Biochemist: The target is a histidine kinase from Flavobacterium, possibly a single domain of it: MEQPNIEYFEKLSNNNVSFKQKLIDIVKYEFPLELSDYESLIKNDKLKEASEIVHKLKHKIGVLGMTNSYVLAETFEHSLRDGGTENQAEFESVLVTVKVFIDQL

The starting nanobody, numbered sequentially along its chain, is: EVQLVESGGGVVQPGGSLRLSCAASGFIFRIYIMYWYRQAAGIERELIASISRSGITKYVDSVKGRFTISRDNSENTMYLQMNSLRAEDTGLYYCTAFSLKPVGPGQYEASDYWGQGTLVTVSS

This is the structural model for those sequences.
């Protein structure tokens, strides 16, 4: 299973500790809210609105270096816009992995 | 042009209060995480408080219960209410604004803006 990492944050921050912490803060502040919004929208079958949240989650996945999971999320995002749920189970597995990682940062 | 202008610093006795303001211009304030840092003489800048775009706050232990960070997106302004001030709170207080924006697949651009600081002196 593809695992998240902060190598991209380290690259962007170029050894600036405060800058790196600010990058970490973005995911720690925003991911839990986006996850909660996603879960609510899916539960209520609001697929188009869910696609907008998946768009945001996709970018969190990408900035955590999960290139394969980014593509999976993008396919799911597009499926939701078309009224489908292709890759939903796989996407939700990625979210669990990301949540565990973010909680330990 | 981007500007962050701190104000409200000054000289105050221990146990006193000050309210700092950070007026922002030249960027979309509401999509930035906002921070207060301070720098005492001879020490590196230290984070003291942050507030997310949705209003979630975080504080270092040394200021918890004494300082309150807030933001008013309609006025493009962030505040720091400082109560029960101590001599160790003396320093130059900086406002910063931070965002990370996607600019392509897997590509991101960070913005990290800093003000010039406002001086707080706590002395008896």
């Amino acid at each position: 299973m593809e695992q998240p990492n902060i190598e991209y944050f380290e690259k962007l921050s170029n050894n600036n500790v405060s800058f790196k912490q600010k990058l970490i803060d973005i995911v720690k502040y925003e991911f839990p809210l986006e996850l909660s919004d996603y879960e609510s929208l899916i539960k209520n079958d609001k697929l188009k609105e869910a696609s907008e949240i998946v768009h945001k989650l996709k970018h969190k996945i990408g900035v955590l270096g999960m290139t394969n999971s980014y593509v999976l999320a993008e396919t799911f995002e597009h499926s939701l816009r078309d009224g489908g749920t292709e890759n939903q189970a796989e996407f939700e597995s990625v979210l669990v992995t990301v949540k565990v990682f973010i909680d330990q940062l | 042009e981007v500007q962050l202008v701190e104000s409200g610093g000054g000289v105050v006795q221990p146990g006193g209060s000050l309210r700092l303001s950070c007026a922002a211009s030249g960027f979309i304030f509401r999509i930035y995480i906002m921070y207060w840092y301070r720098q005492a003489a001879g020490i590196e800048r230290e984070l003291i408080a942050s507030i997310s775009r949705s209003g979630i706050t975080k504080y270092v232990d040394s200021v918890k219960g004494r300082f309150t960070i807030s933001r008013d997106n309609s006025e493009n302004t962030m505040y720091l209410q400082m109560n029960s001030l101590r001599a160790e709170d003396t320093g130059l207080y900086y406002c910063t604004a931070f965002s990370l924006k996607p600019v392509g697949p897997g590509q991101y651009e960070a913005s990290d803006y800093w003000g010039q600081g406002t001086l707080v002196t706590v002395s008896s």

Structural biologist: All the structures and binding effects here are computed by a prediction model, not measured in a laboratory.

Biochemist: What happens with Y35R+F98I+Y108N+A110Q?

Structural biologist: Predicted affinity decreases sharply, so the starting design remains the baseline. Originally, the binder's Tyr35 in CDR1 hydrogen-bonds to target Asp25, while its CDR3 residues Phe98, Tyr108 and Ala110 cover a largely nonpolar surface including target Tyr8, Phe19 and Val63. The variant cannot be placed reliably, and no single swap can be blamed.

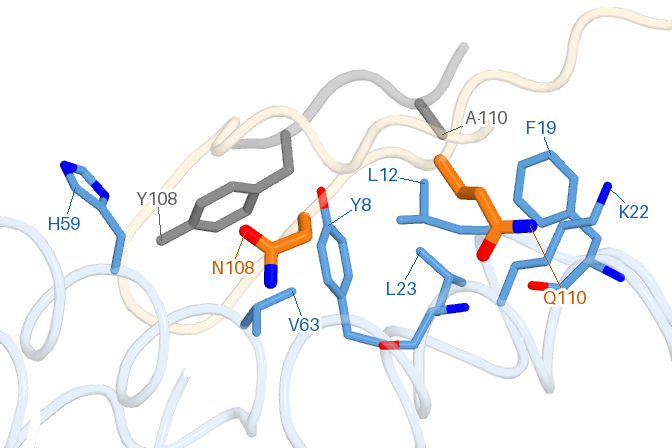
Y108N+A110Q is overlaid on the baseline pose near target Tyr8, Phe19 and His59, with old side chains gray, new ones orange and target residues blue. Here and below, any dashes link polar atoms that lie close in one sampled model; some don't hold up in repeat predictions, and the text doesn't count them.

Biochemist: And Y35L alone?

Structural biologist: Computed binding goes far down, with no dependable pose. The binder's Tyr35 lies against target Lys22 and Asp25. Leucine keeps a hydrophobic side chain there but has neither the ring nor the hydroxyl, which suggests that hydrophobicity alone is insufficient.

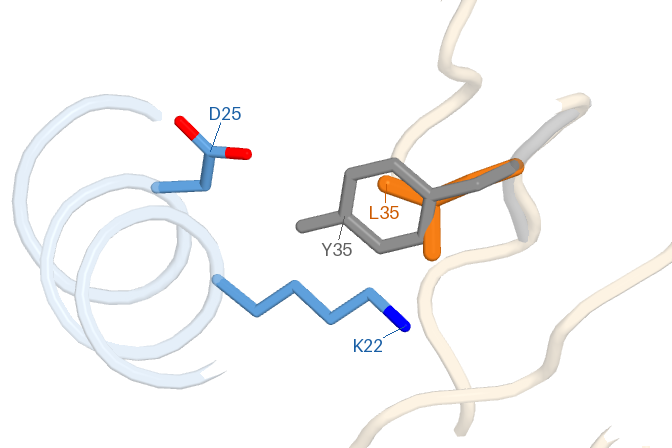
Y35L is overlaid on the baseline pose beside target Lys22 and Asp25.

Biochemist: How does S52R+R53N+S99E+A110Y fare?

Structural biologist: It comes out behind in the prediction. In CDR2, Arg52 gains a salt bridge to target Asp37, but Asn53 loses the one to target Glu30. In CDR3, Tyr110 reaches beyond target Phe19 to Lys22, Leu23 and Ile26, while Glu99 finds no consistent partner. The binder shifts and its Ile33 leaves target Ile26 and Tyr29, so the new contacts may not repay the old.

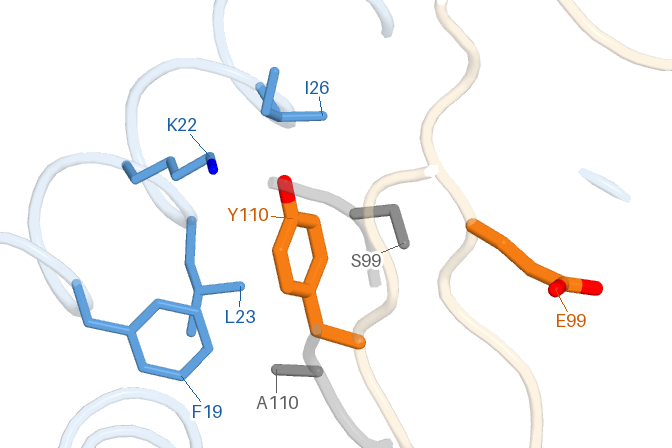
A110Y+S99E is shown with target Phe19, Lys22, Leu23 and Ile26.

Biochemist: What about L100I?

Structural biologist: That is expected to be a weaker binder. Leu100 in CDR3 touches target Leu23, Ile26 and Val63, whereas isoleucine keeps only Ile26. Branching closer to the backbone probably suits this hydrophobic patch less well.

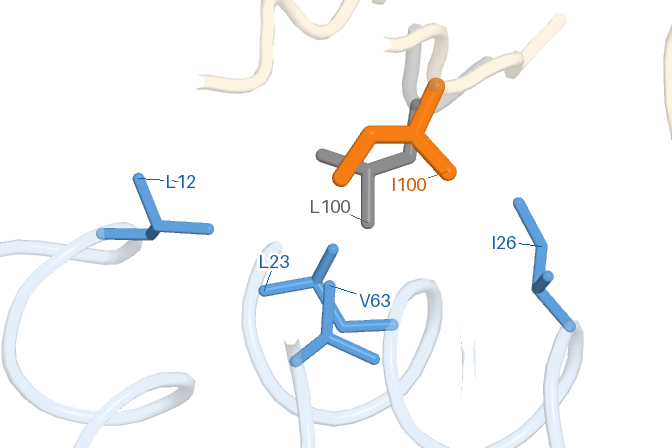
L100I is shown among target Leu23, Ile26 and Val63.

Biochemist: What does S52D do?

Structural biologist: Predicted affinity is about the same, and the baseline stays. Binder position 52 trades contact with target Tyr29 for a salt bridge to target Lys56. The pose moves, taking the binder's Ile33 off target Ile26 and Tyr29, so gains and losses may cancel.

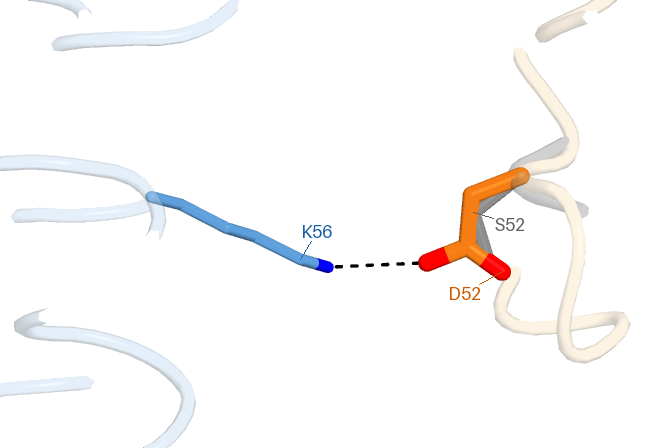
S52D is shown near target Lys56, with the old binder overlaid on the new pose.

Biochemist: And S52A+I56T+Y108F+D112E?

Structural biologist: Computed binding goes down. The binder's Ala52 still meets target Tyr29, but its smaller Thr56 loses target Leu33. Its Phe108, lacking a hydroxyl, loses hydrogen bonding to target His59. Its Glu112 keeps the salt bridge to target Lys22, though that lysine's hydrogen bond moves from binder Thr96 to Tyr37. Any of these could contribute.

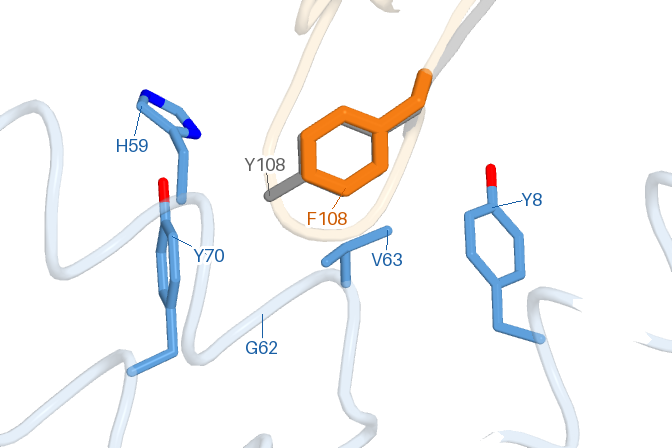
Y108F is shown with target Tyr8, His59, Gly62 and Val63.

Biochemist: How about Q107Y?

Structural biologist: It comes out roughly level in the prediction and is not kept. Either side chain at this CDR3 position only grazes target Tyr8, so the added ring seems to find little to cover.

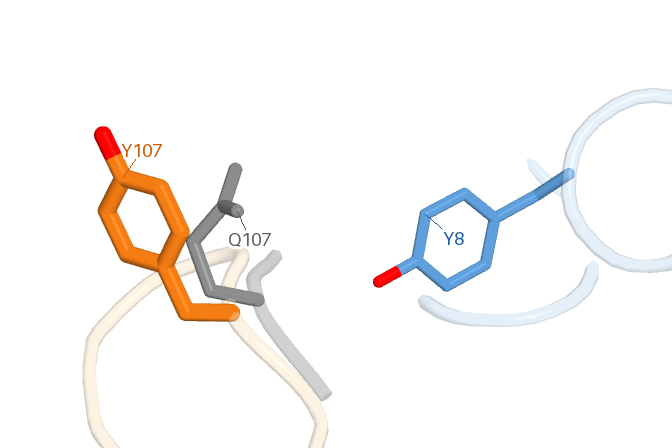
Q107Y is shown beside target Tyr8.

Biochemist: What comes of S52V+F98T+S99Y+L100F?

Structural biologist: Predicted affinity decreases greatly, and no trustworthy pose emerges. The binder's Phe98 and Leu100 normally share a patch around target Leu23 and Ile26. Shrinking one while enlarging the other could spoil that fit, though the swaps at binder positions 52 and 99 may also matter.

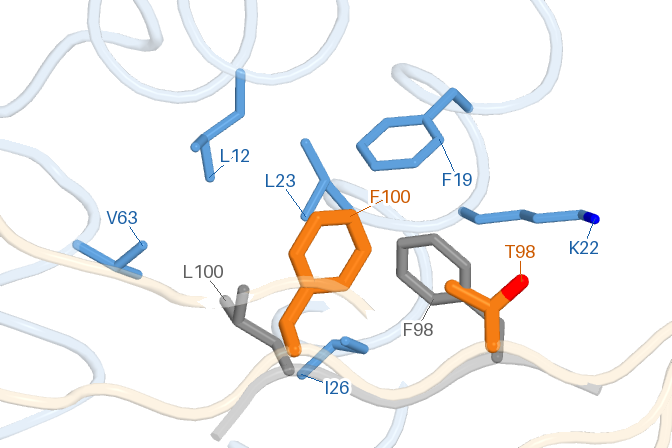
F98T+L100F is overlaid on the baseline pose near target Phe19, Leu23, Ile26 and Val63.

Biochemist: What is the effect of Y35F?

Structural biologist: The design is expected to be a weaker binder. The ring still rests against target Lys22, but the contact and hydrogen bond with target Asp25 disappear. Since leucine costs much more, both the ring and the hydroxyl appear useful.

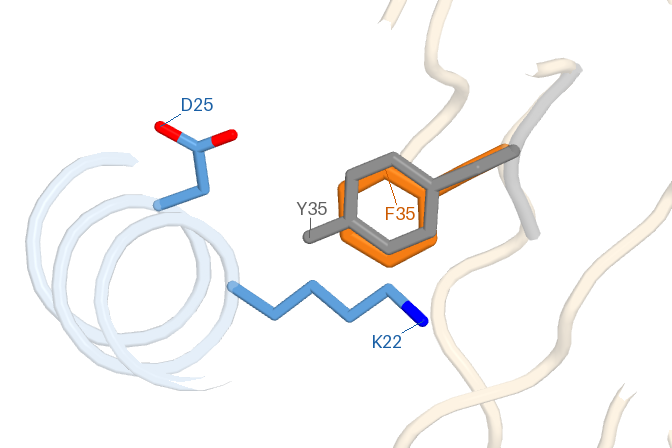
Y35F is shown with target Lys22 and Asp25.

Biochemist: And Y35D+S54I+T57I+Y108N?

Structural biologist: It comes out far behind in the prediction, without a reliable placement. In the baseline pose, binder Asp35 would put a negative charge near target Asp25, a plausible penalty. Binder positions 54 and 57 start at the fringe of the interface, while Tyr108 is well engaged, but their effects cannot be separated here.

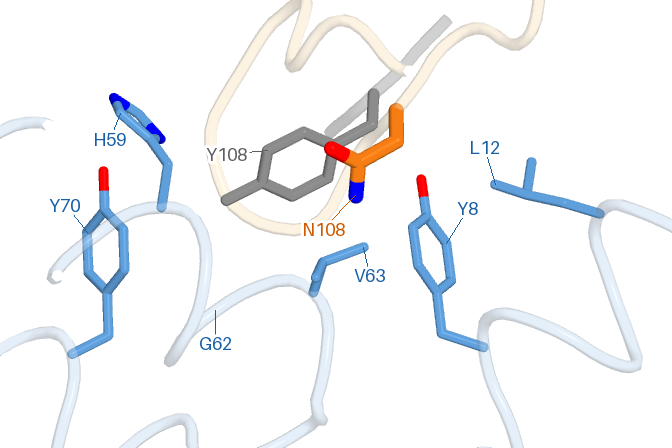
Y108N is overlaid on the baseline pose near target Tyr8, His59 and Val63.

Biochemist: Where does I51L+I56F+F98H+D112L land?

Structural biologist: Computed binding goes down steeply, leaving the pose uncertain. The binder's Leu112 cannot form a salt bridge with target Lys22, and its His98 is more polar than the ring it replaces. Both are plausible costs. Its Ile56, against target Tyr29 and Leu33, and its peripheral Ile51 change too, so the cause is unresolved.

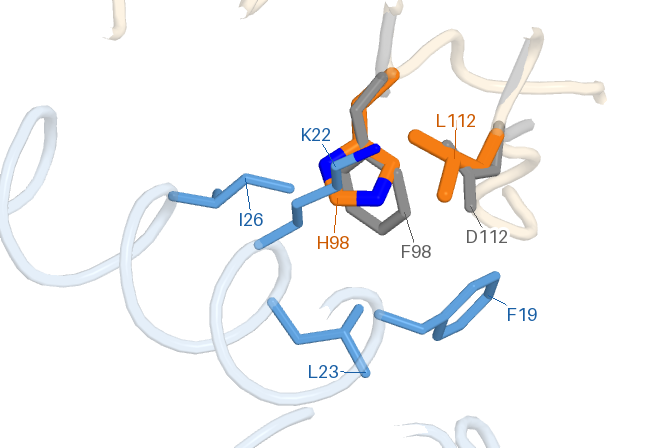
F98H+D112L is overlaid on the baseline pose beside target Phe19, Lys22, Leu23 and Ile26.

Biochemist: What about F98Y?

Structural biologist: That is expected to be a much weaker binder. The binder's Phe98 nestles among target Phe19, Lys22, Leu23 and Ile26, but tyrosine retains only Ile26 as the pose shifts. The site probably has no room or hydrogen-bond partner for the added hydroxyl.

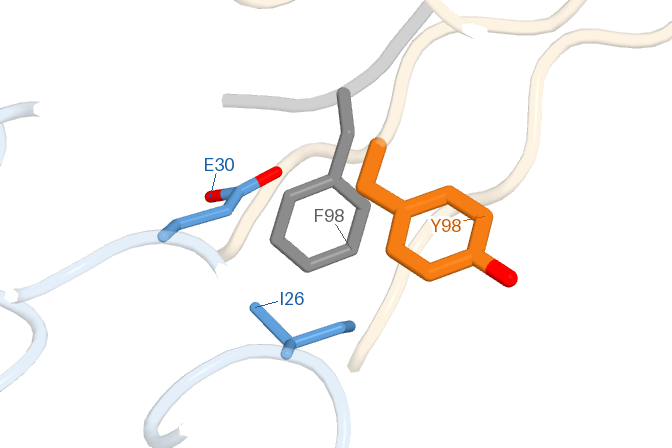
F98Y is shown with target Ile26 and Glu30, with the old binder overlaid on the new pose.

Biochemist: How does Y35K do?

Structural biologist: Predicted affinity decreases sharply. Lysine could in principle pair with target Asp25, yet no credible pose results. A complementary charge apparently cannot replace the tyrosine's ring and hydrogen bond.

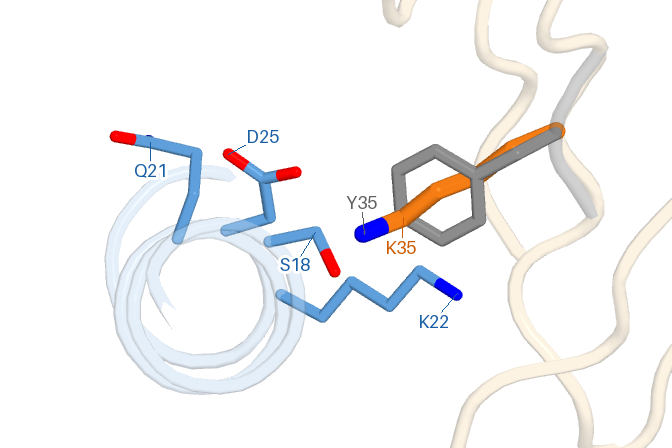
Y35K is overlaid on the baseline pose near target Lys22 and Asp25.

Biochemist: And Y108N alone?

Structural biologist: Predicted affinity increases, and this becomes the baseline. The binder's Asn108 touches and hydrogen-bonds to target Tyr8, but gives up the tyrosine's contacts with target His59, Gly62 and Val63. The contacts do not explain the gain. Still, this swap appears in two designs that fall far behind, so a combination can hide a useful change.

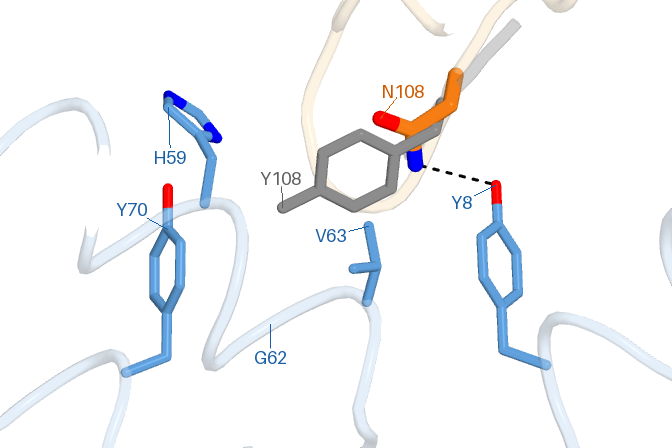
Y108N is shown with target Tyr8, His59, Gly62 and Val63.

Biochemist: What happens with Y35A+I56T+K58E+N108R?

Structural biologist: It comes out far behind the new baseline in the prediction, with no settled pose. The binder loses its Tyr35 ring, shortens Ile56, reverses the charge of Lys58 beside target Tyr29, and replaces the asparagine bonded to target Tyr8. Given the single swaps at binder position 35, losing that ring may be enough.

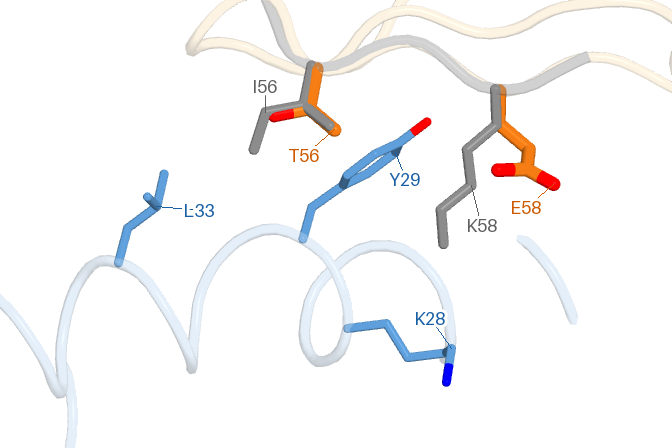
K58E+I56T is overlaid on the baseline pose near target Lys28, Tyr29 and Leu33.

Biochemist: What does D112E do by itself?

Structural biologist: Computed binding goes down. Both acids touch target Phe19 and form a salt bridge with target Lys22. However, binder Thr96 loses its hydrogen bond to that lysine, while framework Tyr37 gains bonds to it and to target Ser18. The longer side chain may rearrange this polar network unfavorably.

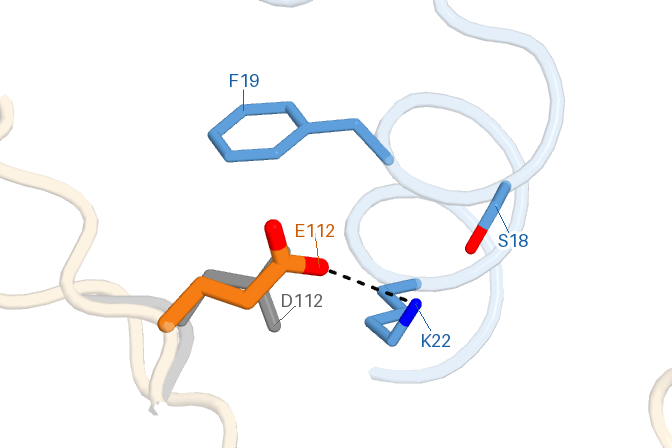
D112E is shown with target Ser18, Phe19 and Lys22.

Biochemist: How about G106L?

Structural biologist: It is expected to be a stronger binder, and joins Y108N in the baseline. Gly106 in CDR3 only brushes target Tyr8, whereas leucine reaches target Gly62, Thr67 and Tyr70. The gain probably comes from burying surface that glycine, with no side chain, leaves open.

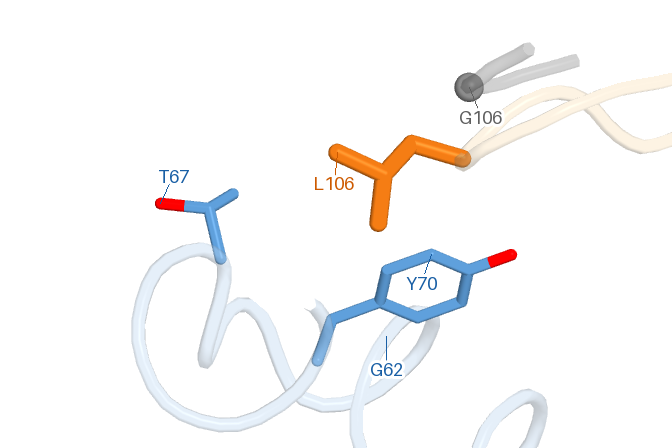
G106L is shown with target Gly62, Thr67 and Tyr70.

Biochemist: And I33F+F98V+N108F+D112E?

Structural biologist: Computed binding goes up, and all four swaps are carried forward. In CDR1, Phe33 keeps target Ile26 and Tyr29 and exchanges Asp25 for Glu30. The binder's Phe108 spreads across target Tyr8, Leu12, His59, Gly62 and Val63. Its smaller Val98 holds target Phe19 and Lys22 but releases Leu23 and Ile26, while its Ala110 picks up target Leu12 and Leu23.

Binder Glu112 retains the salt bridge, though Tyr35 loses its hydrogen bond to target Asp25. Broader nonpolar contact may outweigh the losses, but no swap can take individual credit, and D112E alone is unfavorable.

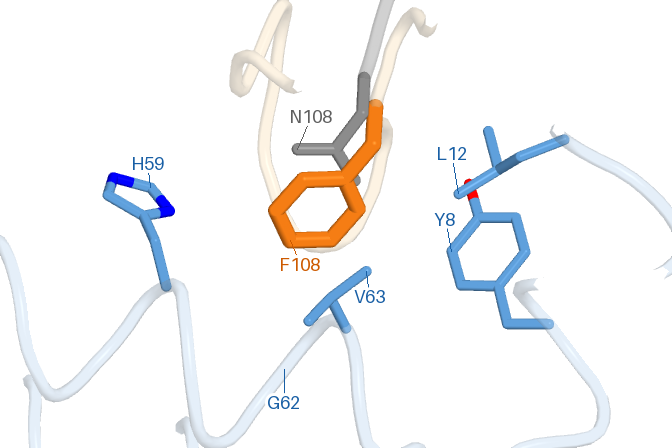
N108F is shown among target Tyr8, Leu12, His59, Gly62 and Val63.

Biochemist: What comes of F108Y?

Structural biologist: Predicted affinity is essentially unchanged, so the baseline keeps Phe108. Tyrosine preserves the ring's contacts and adds a hydrogen bond to the backbone of target His59. That bond may only repay the cost of taking the hydroxyl out of water.

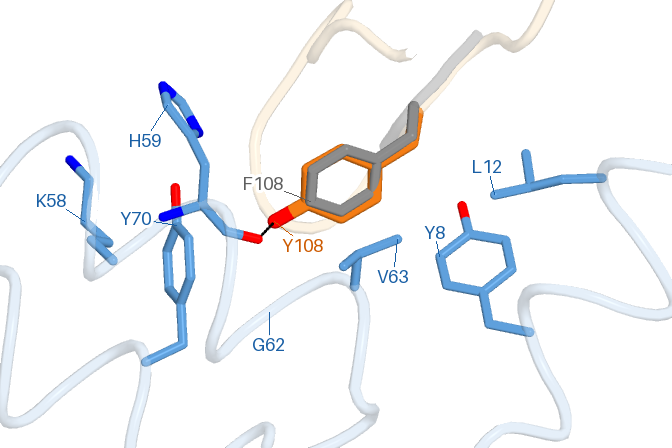
F108Y is shown with target Tyr8, Leu12, His59 and Val63.

Biochemist: Which design is best overall?

Structural biologist: The one carrying I33F+F98V+G106L+Y108F+D112E relative to the start. It is expected to be a much stronger binder, and its interface is confidently modelled: EVQLVESGGGVVQPGGSLRLSCAASGFIFRIYFMYWYRQAAGIERELIASISRSGITKYVDSVKGRFTISRDNSENTMYLQMNSLRAEDTGLYYCTAVSLKPVGPLQFEASEYWGQGTLVTVSS

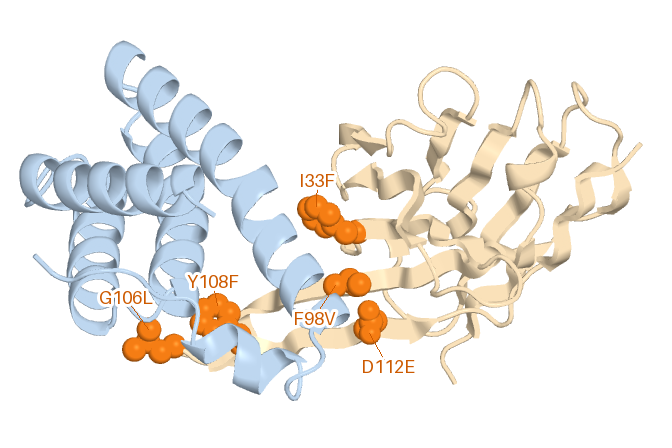
The whole final complex is shown with the target pale blue, the binder pale orange and side chains that differ from the start as orange spheres.

Biochemist: So what does this target want from a binder?

Structural biologist: The predictions favor well-fitted nonpolar cover for its helices. In CDR3, that means leucine at 100 against target Val63, leucine at 106 by target Thr67 and Tyr70, and Val98 and Ala110 around target Phe19. Phenylalanine or tyrosine serves at binder position 108 in the final setting, although asparagine beats tyrosine in the starting one. The binder's Phe33 and Ile56 extend the cover toward target Ile26, Tyr29 and Leu33.

Around this, the favored design keeps Tyr35 against target Lys22, Tyr37 and an acid at 112 bonded to that lysine, and Arg53 paired with target Glu30. The predictions argue against replacing binder Tyr35, especially with anything nonaromatic, and against a polar group at 98 or isoleucine at 100. New salt bridges that come with a shifted pose bring no predicted gain.